The starting design is an 85-residue minibinder that rests three helices against its target, Gp62.

Target sequence: MVYRSRMNTPSQLSPFETLCLAVSLCDSQADFARRVGVSPQAASNWIKRDRRAPIEACPFVERAVDDPRVVCETLRPDYQGWVVLRQLMLRGDESLREQKELAG

Starting design: SELRDRLFRIFAENRGRFDALAGGDPDVEDVIDVFKVLYLAKEAVGMDIDFELAFEMLSEQSGVPVDSVRSYWERFKELVEELLQ

A model of the two together, with the target as the first chain:
């Protein structure tokens, strides 16, 4: 499959590629897990077993790396609930901004 | 946080029980996944979540009646509380 090209546009990363990018933006996979608030084994399972972040972790991954390429919608483009979650989190609270600063 | 990590483990280790709440209905499965995020946001982060607005928006998006969404939320919370014991 040497000739087969991938989608390489900034907005077209696969869920797995987006998760791997998120980890690469941290100092290590252990640092990624720490920023997200999960065990190292959970982060390992996402990468090695699931090949995607679970829906419930996506907002925390997004906050952990703070990069426009790593957002809920690129981590799990298959999920339709992000519009609802974005609305609720925009109304959420100022502590979300504080957590983002601590994670970043 | 320690609670955040516990909740992530609970959701992962008990996927079958959470899926069973939906009774095989994929629209309800999508609602349950939002519940996981809302629960984490409320309980692990301390975010002020407008749950009545959430139920209305989830109902509109999923086609699940709002009273059913509300009922599923109560059952979801009961399961999480049981597993946190």
């Amino acid at each position: 499959m040497v000739y087969r090209s991938r989608m390489n546009t900034p907005s077209q990363l696969s869920p797995f590629e987006t998760l791997c990018l998120a980890v690469s933006l941290c100092d290590s996979q252990a640092d990624f897990a720490r920023r997200v608030g999960v065990s190292p084994q959970a982060a390992s399972n996402w990468i090695k077993r699931d090949r995607r972040a679970p829906i419930e972790a996506c907002p925390f991954v997004e906050r952990a790396v703070d990069d426009p390429r790593v957002v809920c919608e690129t981590l799990r483009p298959d999920y339709q609930g992000w519009v609802v979650l974005r609305q609720l989190m925009l109304r959420g609270d100022e502590s979300l901004r504080e957590q983002k600063e601590l994670a970043g | 946080s320690e609670l955040r990590d516990r909740l992530f483990r609970i959701f992962a280790e008990n996927r079958g029980r959470f899926d069973a709440l939906a009774g095989g209905d994929p629209d309800v499965e999508d609602v349950i996944d939002v519940f996981k995020v809302l629960y984490l946001a409320k309980e692990a982060v301390g975010m002020d979540i407008d749950f009545e607005l959430a139920f209305e928006m989830l109902s509109e998006q999923s086609g699940v009646p709002v009273d059913s969404v509300r009922s599923y939320w109560e059952r979801f919370k009961e399961l999480v509380e049981e597993l946190l014991q």

Binder helix 1 lies along the target's V36 to S39 stretch and reaches its E56, A57 and F60. Helix 2 crosses the target from I55, E56 and F60 to Y79, L85 and L88, while helix 3 follows the target helix running from Q80 to R91.

All structures and effects on binding described here come from a prediction model, with none measured in the laboratory. Each candidate is compared with the parent sequence, meaning the best design up to that point.

F8V, in helix 1, is predicted to bind far worse. The phenylalanine ring lies against target V38, E56, A57 and F60, whereas valine reaches only V38. Binder L38 also loses touch with target L85. The short, branched side chain probably leaves much of a largely nonpolar recess empty, and F8 stays.

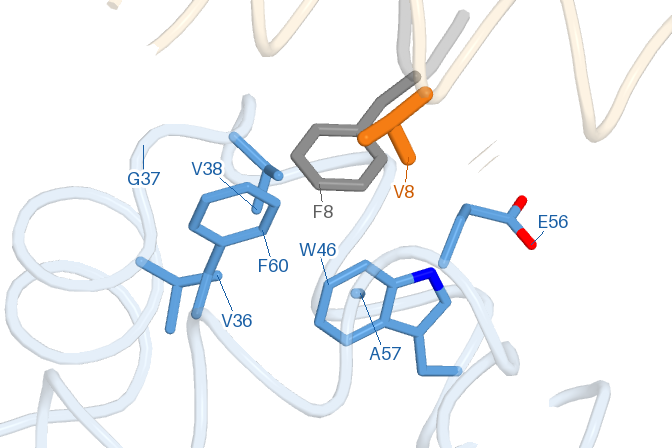
F8V near target V38, E56, A57 and F60, with the old side chain in gray, the new one in orange and target residues in blue. Dashes in these pictures mark polar contacts in a single prediction; the description keeps to bonds found in a majority of the models.

R4P, near the start of helix 1, ranks lower and is dropped. Arginine donates a hydrogen bond to the backbone of target V36 and leans on target F60. Proline does neither and only grazes target G37. It also lacks a backbone amide hydrogen, so it may unsettle the helix as well.

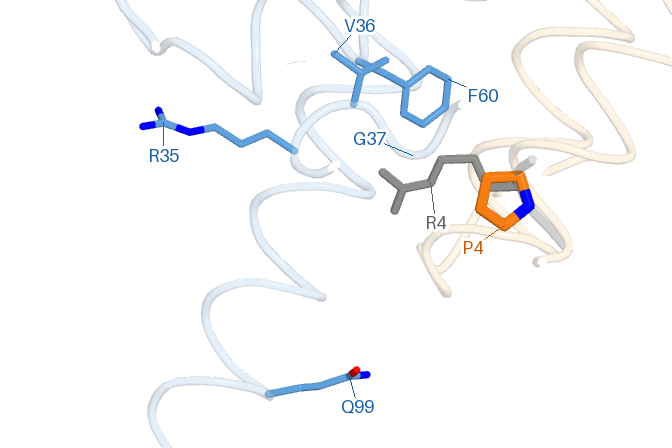
R4P beside target V36, G37 and F60.

F8W makes a far poorer predicted binder. Tryptophan keeps target V38, E56 and A57 and adds a hydrogen bond to the G37 backbone, but gives up F60. Binder R15 and K36 gain salt bridges to target E56, while binder D30 loses its hold on target Y79 and binder V37 parts from target I55. The larger ring seems to shift the whole binder, at a cost the new polar contacts do not repay.

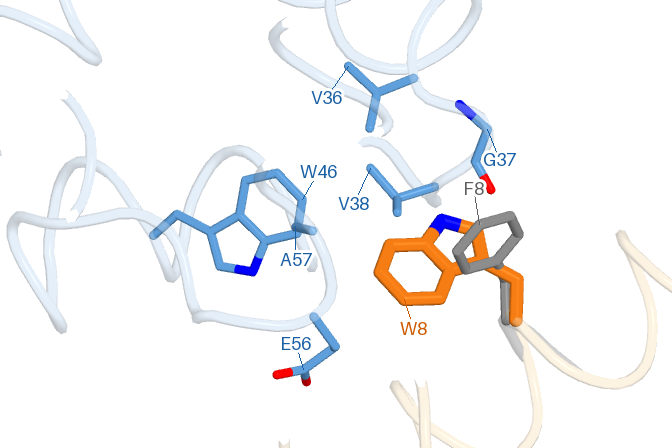
F8W among target G37, V38, E56 and A57, with the old binder superimposed on the new pose.

M47L, in the loop between helices 2 and 3, ranks about level with the parent sequence. Methionine touches target M89 and G92, and leucine retains only M89. The contact with G92 appears to matter little, and the substitution is not adopted.

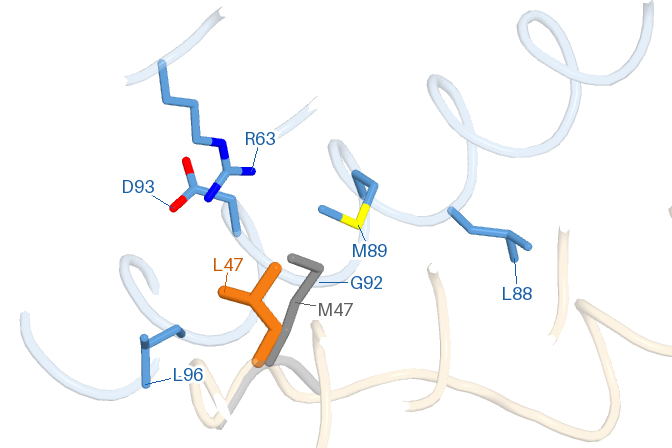
M47L near target L88, M89, G92 and L96.

D5R, in helix 1, is predicted to bind better and enters the parent sequence. Aspartate sits against target V38 and hydrogen bonds to the S39 backbone, while arginine only brushes target G37 through P40. These contacts do not explain the gain. Arginine generally suits a helix better than aspartate does, which is one possible contribution.

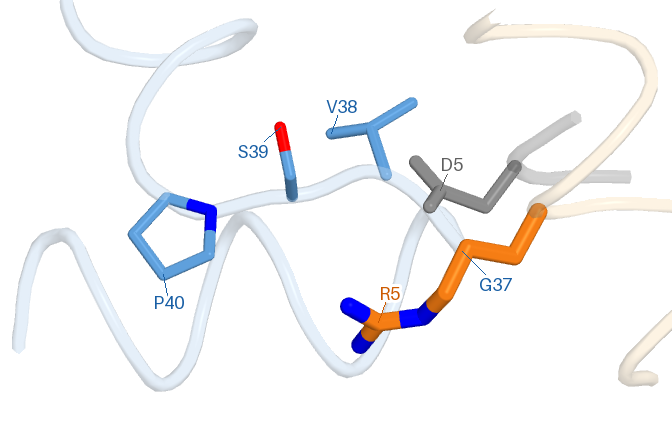
D5R alongside target G37, V38, S39 and P40.

S62T, in helix 3, leaves predicted binding essentially unchanged. Neither serine nor threonine makes a lasting contact with the target, so the added methyl group presumably has nothing there to act on. Serine is retained.

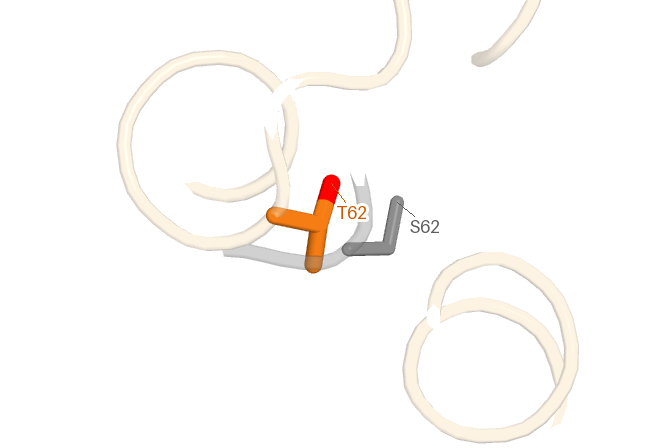
S62T, with no target residue near enough to be shown.

F8M ranks far lower than the parent sequence. Methionine still reaches target V38, A57 and F60 but misses E56. Nearby, binder R4 loses its hydrogen bond to target V36, and binder R5 settles against target G37. Hydrophobic character alone seems insufficient here, since a flexible chain cannot offer the broad, flat face of a phenyl ring.

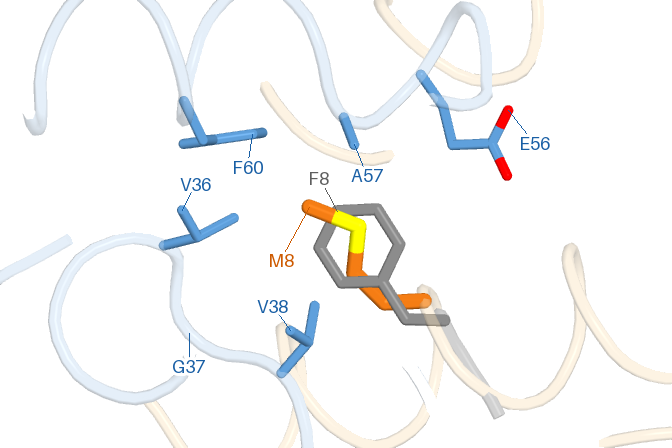
F8M among target V38, E56, A57 and F60.

A41L, in helix 2, gives a better predicted binder and joins D5R in the parent sequence. Alanine touches only target M89, whereas leucine spans M89 and F60. Binder V37 also picks up target P59, and binder M47 trades target M89 for L96. The likely benefit is that leucine fills spare room between two hydrophobic target side chains and shields them from water.

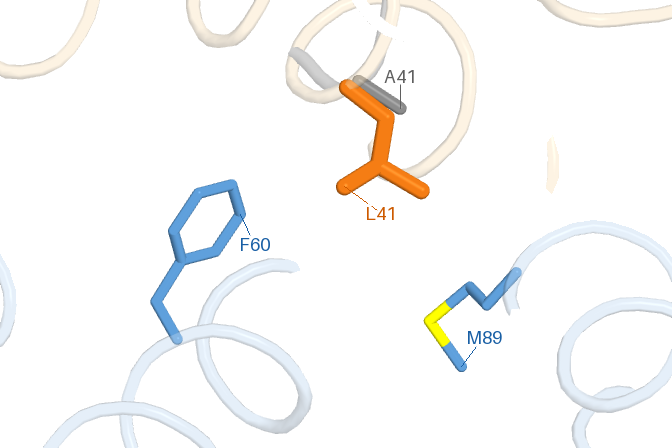
A41L with target F60 and M89.

F11A, in helix 1, ranks about the same as the new parent sequence and is not carried forward. Both side chains touch target E56, and with alanine the binder's D33 no longer sits close to that like-charged residue. Either the ring contributes little, or its loss is offset by reduced repulsion.

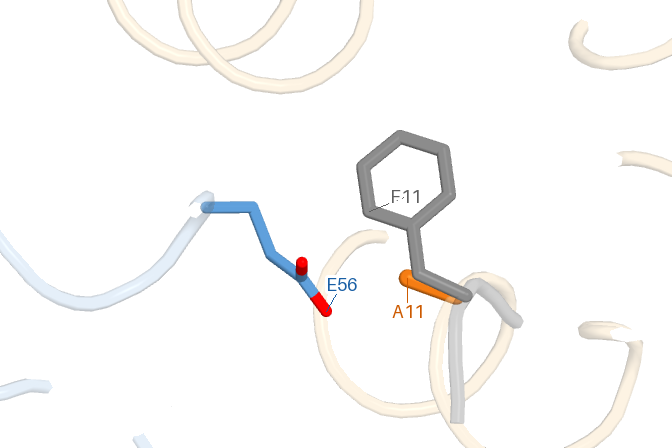
F11A next to target E56.

R4F is predicted to bind worse. In this parent sequence, arginine's only steady contact is with target F60. Phenylalanine keeps that and adds target G37, but binder F8 loses G37, and binder V37 loses target I55 and P59. The rigid ring may disturb packing that the flexible arginine accommodates, and R4 remains.

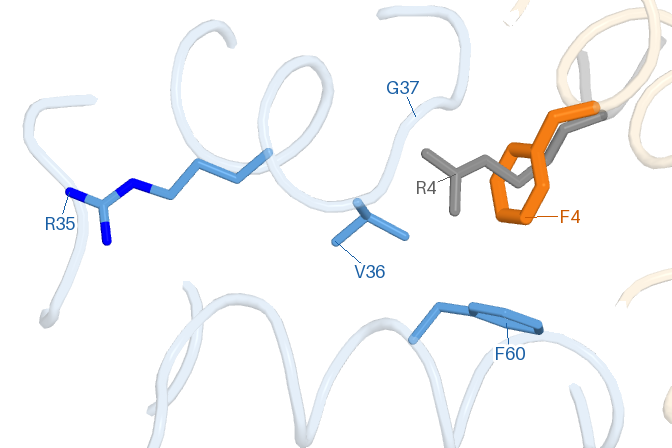
R4F beside target V36, G37 and F60.

M57L, in helix 3, makes no appreciable difference to the ranking. Leucine meets target V84 and Q87 just as methionine does, suggesting that either medium-sized nonpolar side chain can cover this patch. The parent sequence keeps methionine.

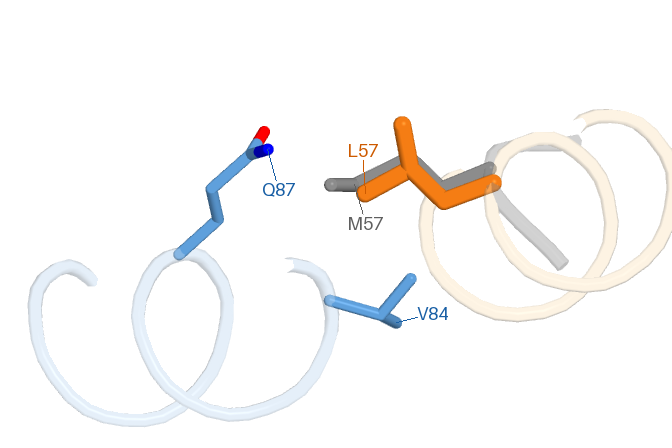
M57L against target V84 and Q87.

F11L is predicted to bind about as well as the parent sequence, which stays as it is. Leucine maintains the contact with target E56. Binder F8 loses target G37, and binder D33 is again relieved of its close approach to target E56. Together with the alanine candidate, this suggests that side-chain size matters little at binder position 11.

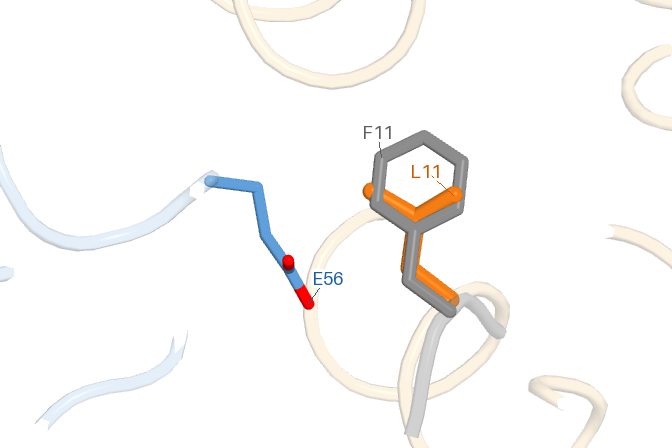
F11L next to target E56.

F8V, now in a background containing D5R and A41L, again ranks far lower. Of the ring's target partners G37, V38, E56, A57 and F60, valine holds only V38. Packing also lapses between binder D30 and target Y79, and between binder D33 and target I55, although D33 no longer crowds the negative charge of target E56. The added leucine in helix 2 evidently cannot make up for the missing ring.

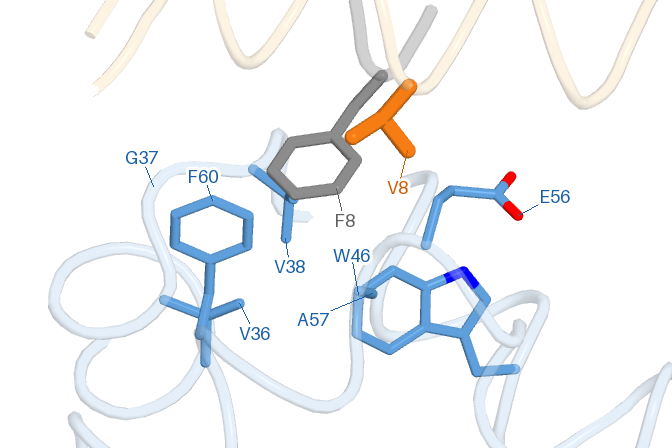
F8V among target G37, V38, E56, A57 and F60.

Q61K, in helix 3, yields a comparable predicted binder and is not kept. Glutamine hydrogen bonds to the backbone of target Q80 and touches V84, while lysine lies against both without that bond. The contacts of binder F8 with target G37 and binder V37 with target P59 also disappear. The hydrogen bond seems dispensable, perhaps because lysine's long aliphatic stem supplies packing in its place.

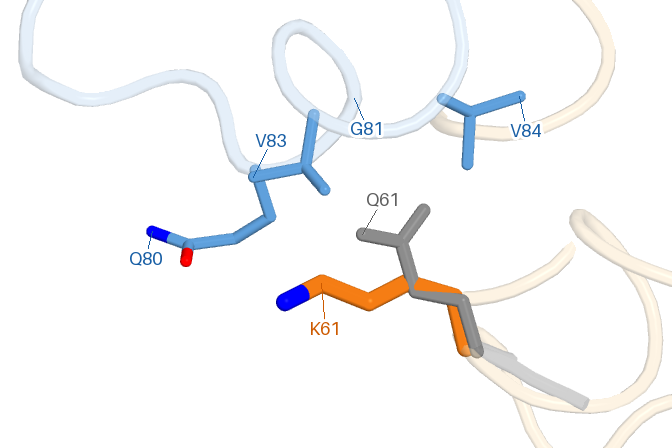
Q61K near target Q80, G81, V83 and V84.

L40R, in helix 2, is predicted to bind far worse. Leucine fits against target E56 and F60. Arginine keeps only F60 and forms no salt bridge with E56, despite their opposite charges. Binder F8 loses target G37, binder F11 loses target E56, and binder D30 loses its backbone hydrogen bond to target Y79. A long, charged side chain probably fits this snug site poorly and loosens the surrounding interface.

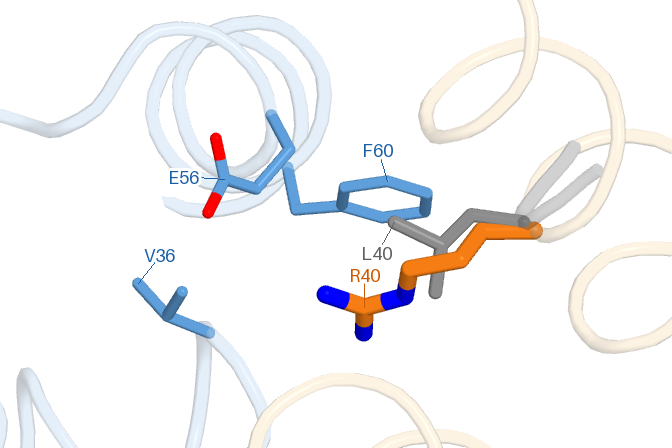
L40R with target V36, E56 and F60.

L40V is a far poorer predicted binder as well, so leucine stays. Valine touches target F60 but falls short of E56, with no contact changes elsewhere. Both replacements at this position lose E56, which suggests that leucine's reach and shape are needed and that being nonpolar is not enough. Valine's weaker preference for helices may add to the cost.

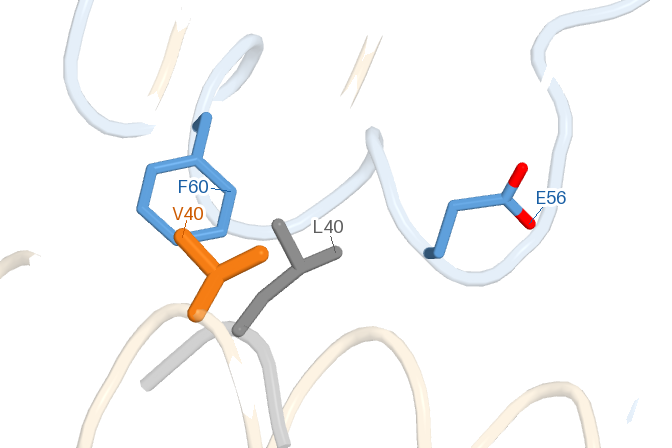
L40V with target E56 and F60.

The best design overall is D5R/A41L, which ranks far higher than the starting design and has a confidently predicted interface. Its model also shows a salt bridge between binder D50 and target R91, which cannot be assigned to either substitution.

Final design: SELRRRLFRIFAENRGRFDALAGGDPDVEDVIDVFKVLYLLKEAVGMDIDFELAFEMLSEQSGVPVDSVRSYWERFKELVEELLQ

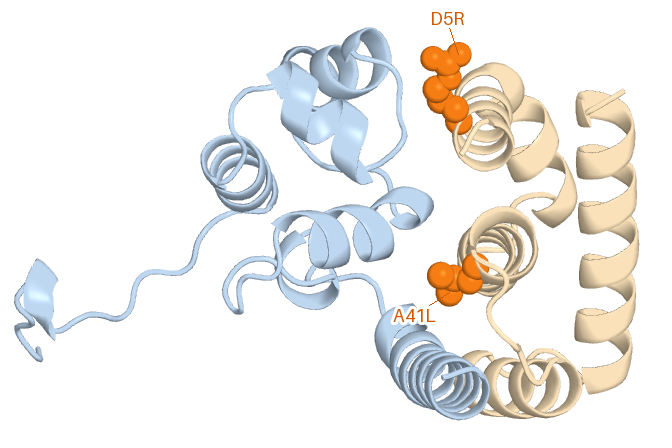
The final complex, with the target in pale blue, the binder in pale orange and the D5R/A41L side chains as orange spheres.

Against Gp62, the predictions favor closely fitted nonpolar side chains around target E56 and F60. Binder position 8 does best with phenylalanine and position 40 with leucine, and every replacement tried at either ranks far lower. Leucine is preferred to alanine at position 41, where it links target F60 and M89. Arginine is favored at binder positions 4 and 5, although the contacts give no clear reason at 5. The rest of the modelled interface includes binder D30, D33, V34, V37 and L38 against target I55, Y79, L85 and L88, but these positions are not varied, so their preferences remain open. Binder positions 11, 47, 57, 61 and 62 accept the substitutions tried without predicted gain.

The predictions argue against a smaller, larger or more flexible side chain at binder position 8, a shorter or positively charged one at 40, and proline or phenylalanine at 4. Around target E56 in particular, they favor preserving the packing over adding salt bridges at its expense.